The target is human mitochondrial methylmalonyl-CoA epimerase.

Target sequence: QVTGSVWNLGRLNHVAIAVPDLEKAAAFYKNILGAQVSEAVPLPEHGVSVVFVNLGNTKMELLHPLGRDSPIAGFLQKNKAGGMHHICIEVDNINAAVMDLKKKKIRSLSEEVKIGAHGKPVIFLHPKDCGGVLVELEQA

Starting antibody Fv, numbered sequentially along each chain: VH: EVQLVQSGAEVKKPGASVKVSCKASGYNFTNYIMHWVRQAPGQGLEWIGGIFLLIDRTIYRRKFQGRVTMTADTSTSTVYMELSSLRSEDTAVYYCARLSWPGEAYWGQGTLVTVSS VL: DVQVTQSPSSLSASVGDRVTITCRSSQSLTSIDGKTFLSWYLHKPGKAPQLLIYEASNRASGVPDRFSGSGSGTDFTLTISSLQPEDFATYYCMQLYSLRNTFGQGTKVEIK

Backbone model:
Amino acid sequence: QVTGSVWNLGRLNHVAIAVPDLEKAAAFYKNILGAQVSEAVPLPEHGVSVVFVNLGNTKMELLHPLGRDSPIAGFLQKNKAGGMHHICIEVDNINAAVMDLKKKKIRSLSEEVKIGAHGKPVIFLHPKDCGGVLVELEQA
Amino acid sequence: EVQLVQSGAEVKKPGASVKVSCKASGYNFTNYIMHWVRQAPGQGLEWIGGIFLLIDRTIYRRKFQGRVTMTADTSTSTVYMELSSLRSEDTAVYYCARLSWPGEAYWGQGTLVTVSS
Amino acid sequence: DVQVTQSPSSLSASVGDRVTITCRSSQSLTSIDGKTFLSWYLHKPGKAPQLLIYEASNRASGVPDRFSGSGSGTDFTLTISSLQPEDFATYYCMQLYSLRNTFGQGTKVEIK
């Protein structure tokens, strides 16, 4: 048990998958795997379009860039077939988590918590400090 | 055929709450965002919020944050909007709508909520 | 929040007139790939709103050719080329660039 911490890690909120063709990826999950998938939702403020895939215990986000300055455009340039972009894990107190992680010298990609695509406070941790995985923390 | 059928008119006193329902049919209910929009007398259309049904996530206009709650019952394909701490200026016709990009819009018939002493 | 402002607030016109309504946004509604997140609605008392134009310039299904939309970035225009009796209504632009959608204040088109 972590002493002095007033925050707890929660459930896996989602796995984000960058895809070169959103309609084709959504059709694969819907028509081949039989998953429940959402309509495509453009999020131009965040530079992506998203399709949600509900798995019951968690969800997947299929992401496609909206424009060349999209935060995932570089990933797709280097991974043209697409791939796993990040995981998002919930926390019960994101501000306490950020303070505690700073004390433990875990780097974040931004100085401050930001509002994510879901309208919740989020922060991304540097993959070099997370075993090579881009980790997003989201306020539950 | 897509249909959105709302509950009937409500009369409420200030300080009370109202819960308006919107029953959807003709499409895969959970795959779409459901929006709520209102129009007070003499005023324009005002977006209240939306619920991403598949992921059970809500987004509200900031002025309604803390007073509005949107929920769904997937077994009946019904979305609910509850507005609390009612004031006279909340008197309006309330609409549910499926507003799908790029160019699809389906609206409920509207529900008149009257808040009066 | 993204604000949209319409002009004029109201206008009087006769059947057959050309009517122009403008909508101005507090920030660009056009993504870098050229998609524009602005719609126009028609609303009559006692009826649900009706979608007229999506993506700034595309007519929705069943909307007559006299309705056209144009614009990009922050400035948008709805034009009714020859006003008909059924067109007397209130018109709204709506931005959907932000998930917190917003409507303009509306433009009431009245019989002169």

All structures and binding changes described here are computed predictions, not laboratory measurements.

## Round 1: VH 30

VH T30I improves predicted binding and is kept. In CDR-H1, threonine grazes target Gln36, whereas isoleucine grazes target Asn54. The pose shifts, and VH Asn28 and Asn31 gain hydrogen bonds to target Gln36, so the benefit may come from repositioning the loop.

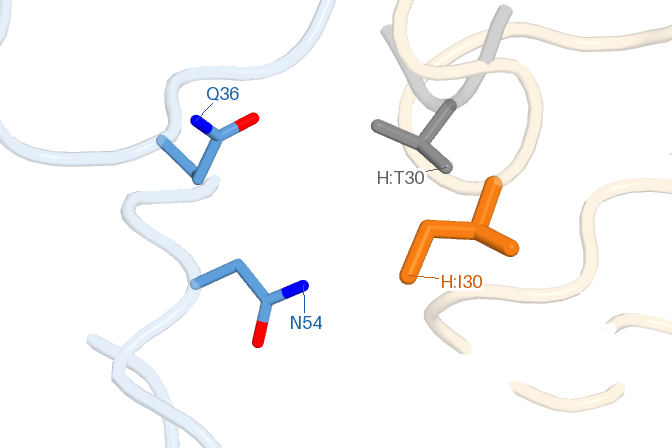
VH T30I beside target Gln36 and Asn54, with the old side chain gray, the new one orange and target residues blue. Each close-up shows one of several predicted models, with close polar atoms joined by dashes; the text goes by what most predictions agree on, which may be fewer bonds.

## Round 2: VH 31 and 99

Together, VH N31F and L99F are expected to hurt, and both are dropped. VH Phe31 lies against target Gln36, Val37, Ser38 and Asn54 but cannot form asparagine's hydrogen bond to Gln36. In CDR-H3, Phe99 loses leucine's faint contact with target Glu39. Either substitution could be responsible.

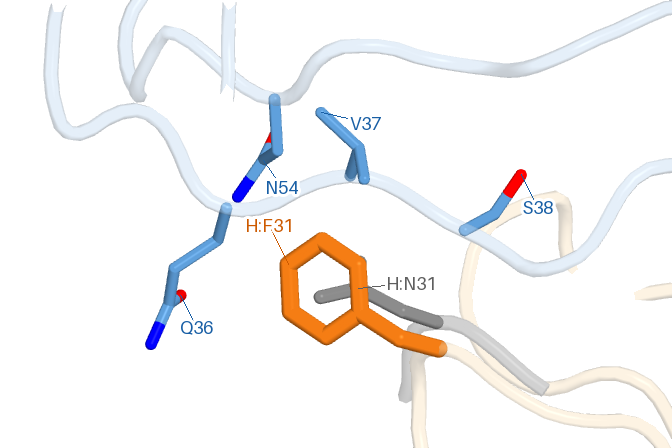
VH N31F with target Gln36, Val37, Ser38 and Asn54.

## Round 3: VH 31 and 101

With VH N31T and W101K, predicted affinity is slightly higher, and both carry forward. VH Thr31 gives up the hydrogen bond to target Gln36 but rests against residues 36–38 and keeps the backbone pairing with Glu39. VH Lys101, like tryptophan, only brushes that glutamate. Elsewhere, VL Ile32 gains a backbone hydrogen bond with target Leu66. Neither substitution can be credited alone.

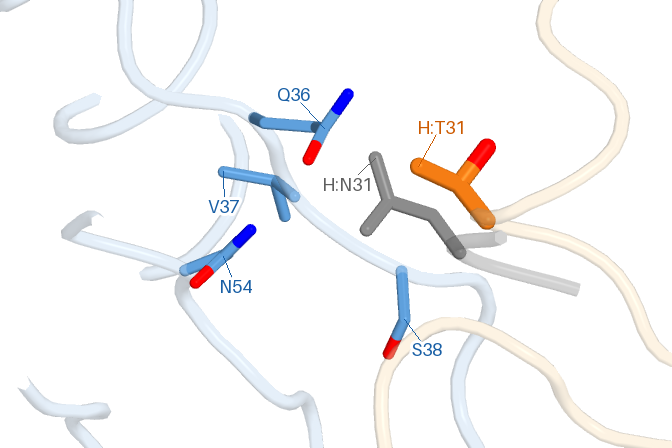
VH N31T with target Gln36, Val37, Ser38 and Asn54.

## Round 4: VH 57, VL 32 and 96

Combining VH R57A with VL I32S and L96E greatly reduces predicted binding, and the set is discarded. In CDR-H2, alanine loses arginine's hydrogen bond to the target Ala117 backbone and its contact with His118 and Gly119. VL Ser32 leaves target Leu66 for hydrogen bonds with Arg68 and Asp69, while VL 96 moves its marginal contact from target Pro42 to Pro44. The pose also shifts, further obscuring the cause.

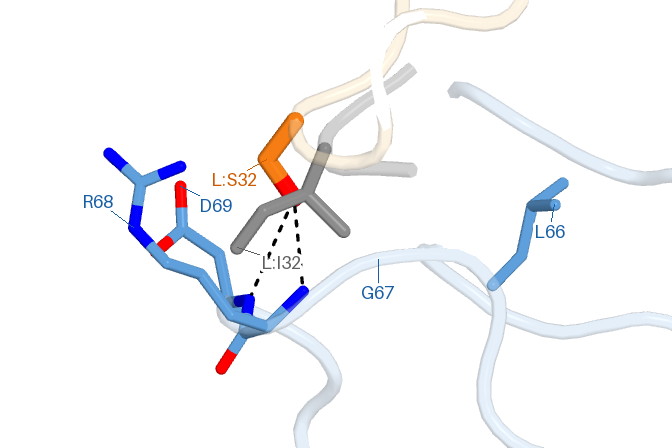
VL I32S with target Leu66, Gly67, Arg68 and Asp69, the old binder laid onto the new pose.

## Round 5: VH 57

VH R57K gives much lower predicted affinity than the best design so far. Lysine bonds to the backbone of target His118 instead of Ala117, the pose moves, and VH Ile33 loses its backbone hydrogen bond to target Glu39. Positive charge alone appears insufficient, so arginine stays.

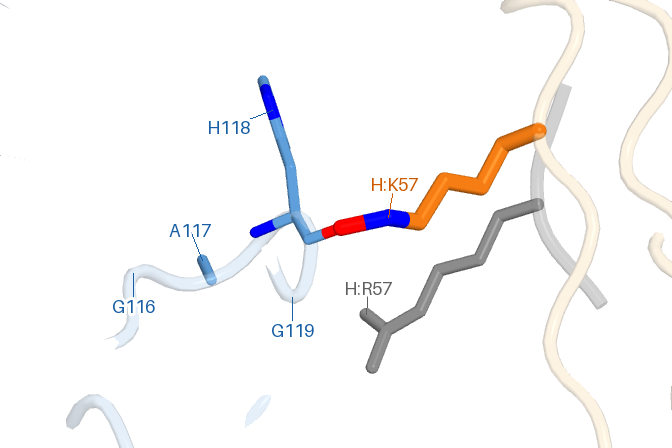
VH R57K beside target Gly116, Ala117, His118 and Gly119.

## Round 6: VH 57

VH R57S is expected to hurt badly and is not kept. Serine also trades the target Ala117 backbone for that of His118. In the altered pose, VH Thr31 loses its backbone pairing with target Glu39. Arginine's long reach may help hold the neighboring loop in register.

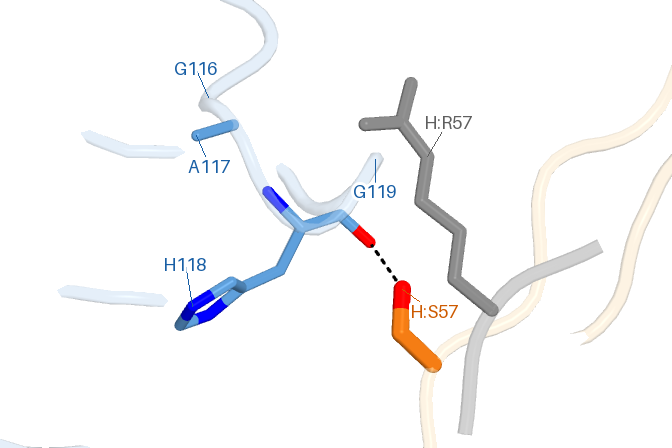
VH R57S beside target Gly116, Ala117, His118 and Gly119.

## Round 7: VH 31, 54 and 101

VH T31N, L54F and K101F together reduce predicted binding, and none is retained. VH Asn31 covers less of the target strand than threonine, and VH Phe101 loses lysine's light contact with target Glu39. VH Phe54 adds target Ser38 and Val53 to leucine's Phe52 and Asn54, but broader contact there does not rescue the combination.

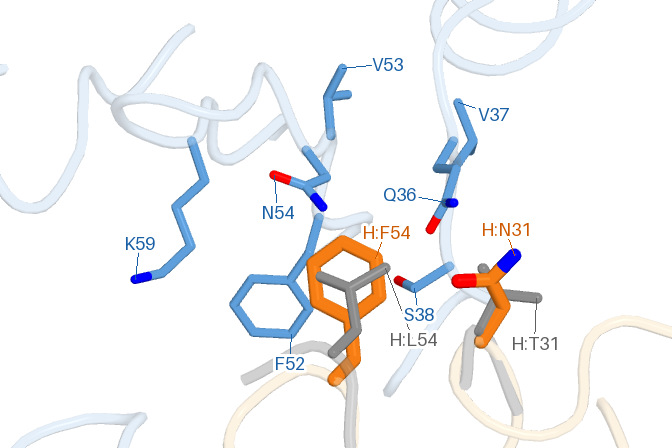
VH L54F and T31N with target Gln36 to Ser38, Phe52 to Asn54, and Lys59.

## Round 8: VH 53, VL 31 and 33

VH L53P with VL S31D and D33N leaves predicted binding about unchanged, so the best design so far stands. Neither residue at VH 53 engages the target steadily. In CDR-L1, position 31 still meets target Leu66, and position 33 still hydrogen-bonds to target His64.

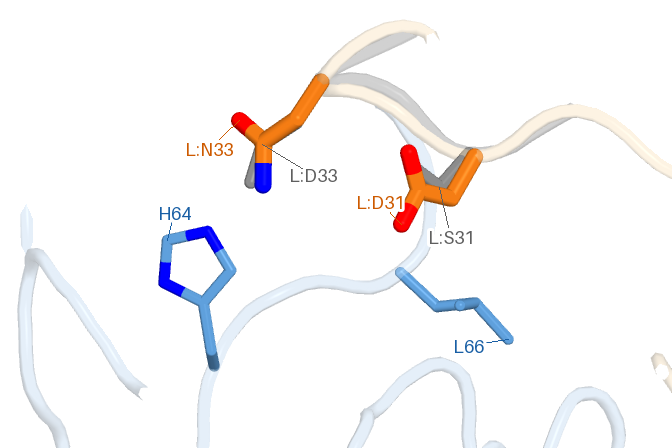
VL D33N and S31D with target His64 and Leu66.

## Round 9: VH 54

VH L54M is expected to help slightly and is adopted. Methionine retains leucine's contacts with target Phe52 and Asn54 and extends to Gln36, Val37 and Ser38. Its longer, flexible side chain probably follows this surface more closely.

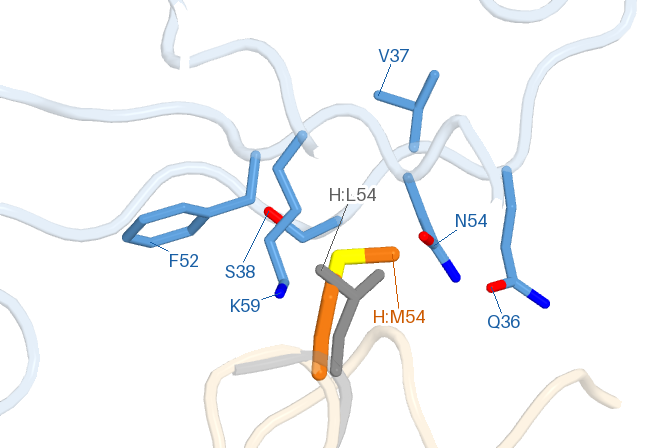
VH L54M with target Gln36, Val37, Ser38, Phe52, Asn54 and Lys59.

## Round 10: VH 32

VH Y32K makes little difference to predicted affinity, and tyrosine stays. Both side chains lie against target Glu39. Lysine offers the opposite charge but forms no salt bridge, which may explain why it adds nothing.

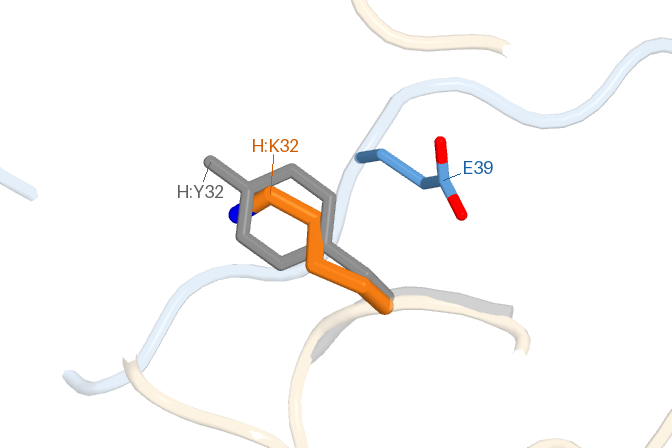
VH Y32K beside target Glu39.

## Round 11: VH 57

VH R57W sharply lowers predicted affinity and is rejected. Tryptophan contacts target Leu43, Phe52 and His118 but lacks the hydrogen bond to the Ala117 backbone. Alanine, lysine and serine lose that bond too, suggesting that arginine's guanidinium supplies an anchor that bulk cannot replace.

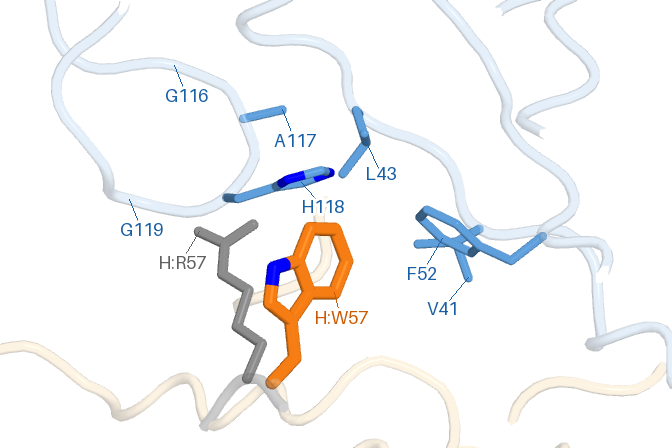
VH R57W with target Val41, Leu43, Phe52 and Gly116 to Gly119.

## Round 12: VL 33

With VL D33N alone, predicted binding is essentially unchanged, and aspartate remains. Acid and amide both hydrogen-bond to target His64, so the negative charge seems dispensable.

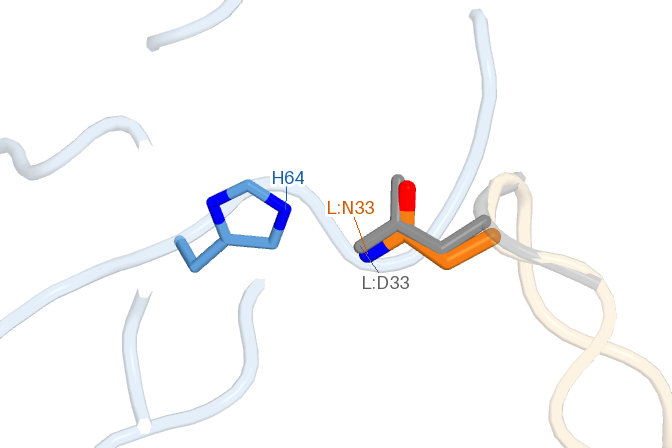
VL D33N beside target His64.

## Round 13: VH 29 and 102, VL 96

VH F29I and P102R with VL L96D improve predicted binding, and all three enter the best design so far. In CDR-H3, Arg102 forms a salt bridge with target Glu23, a helix residue, where proline has no stable contact. VH 29 stays off the interface, and VL 96 still only skims target Pro42. The new charge pair is a plausible cause, though it is not tested alone.

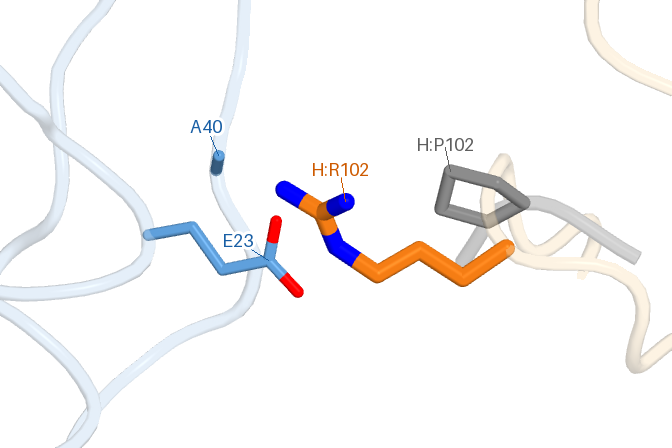
VH P102R with target Glu23 and Ala40.

## Round 14: VH 52, VL 99

The pair VH F52Q and VL L99W is expected to hurt and is set aside. VH Phe52 spans target Ser38, Val41 and Phe52, while glutamine reaches only the last. VL Trp99 keeps leucine's contact with target Val41 but loses Leu43. Both thin the coverage of a largely hydrophobic patch, so either may contribute.

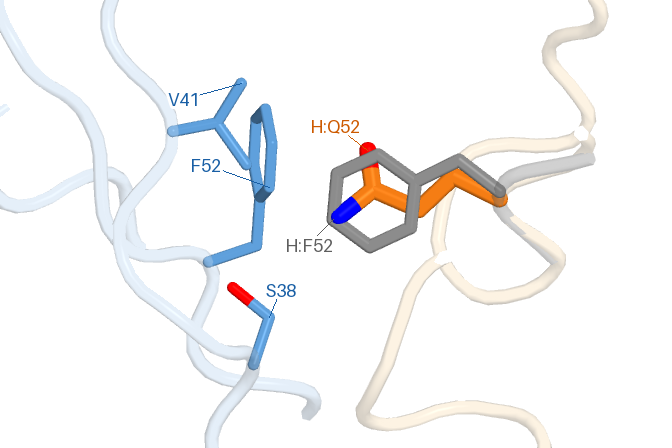
VH F52Q with target Ser38, Val41 and Phe52.

## Round 15: VH 54

After VH M54F, predicted affinity is about the same, and methionine is retained. The ring covers nearly the same surface, gaining target Val53 and losing Lys59. This site seems to accept either large nonpolar side chain.

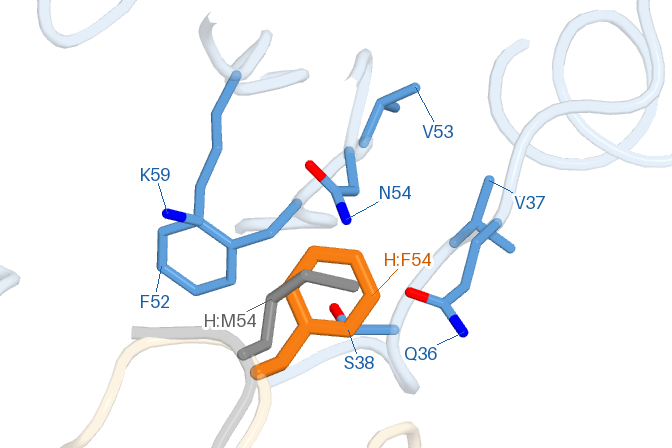
VH M54F with target Gln36 to Ser38, Phe52 to Asn54, and Lys59.

## Round 16: VH 31

VH T31N has no appreciable effect on predicted binding, so threonine stays. Asparagine restores the hydrogen bond to target Gln36 and preserves the Glu39 backbone pairing, while VH Met54 loses contact with target Gln36 and Val37. These changes may offset each other.

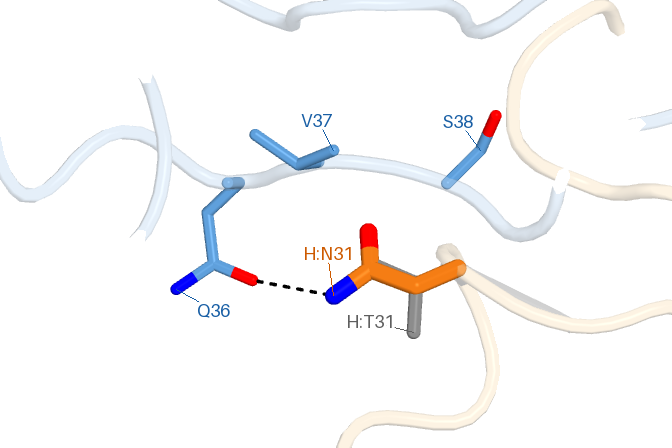
VH T31N with target Gln36, Val37 and Ser38.

## The final design and what the target favors

The best design overall comes from round 13 and carries VH F29I, T30I, N31T, L54M, W101K and P102R, plus VL L96D. Its predicted binding is far better than that of the starting design, and its interface is modelled with confidence.

Final sequences: VH: EVQLVQSGAEVKKPGASVKVSCKASGYNIITYIMHWVRQAPGQGLEWIGGIFLMIDRTIYRRKFQGRVTMTADTSTSTVYMELSSLRSEDTAVYYCARLSKRGEAYWGQGTLVTVSS VL: DVQVTQSPSSLSASVGDRVTITCRSSQSLTSIDGKTFLSWYLHKPGKAPQLLIYEASNRASGVPDRFSGSGSGTDFTLTISSLQPEDFATYYCMQDYSLRNTFGQGTKVEIK

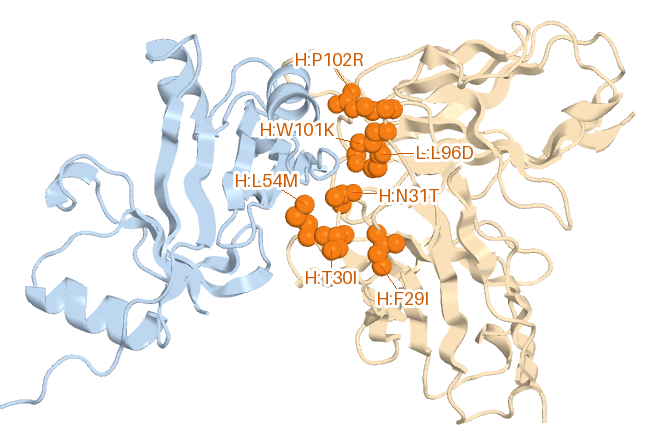
The final complex, with the target pale blue, the binder pale orange and side chains that differ from the start as orange spheres.

The predictions most clearly favor arginine at VH 57, hydrogen-bonded to the target Ala117 backbone. Lysine, serine and tryptophan each carry a large predicted cost on their own.

They also favor nonpolar coverage of the target surface around Val41, Leu43 and Phe52. Methionine or phenylalanine suits VH 54, alongside VH Phe52 and VL Leu99, although the evidence for those two comes from a paired substitution.

CDR-H1 holds target Glu39 through backbone hydrogen bonds from VH 31 and 33, and either threonine or asparagine suits VH 31. In CDR-H3, VH Lys101 and Arg102 form salt bridges with target Glu39 and Glu23 respectively, though each arrives with other substitutions. On the light chain, VL Ile32 lies along target Pro65 to Arg68, and VL 33 accepts aspartate or asparagine opposite target His64.

The predictions argue against replacing VH Arg57 and, less firmly, against phenylalanine at VH 31, 99 or 101, which appears only in combinations with lower predicted affinity.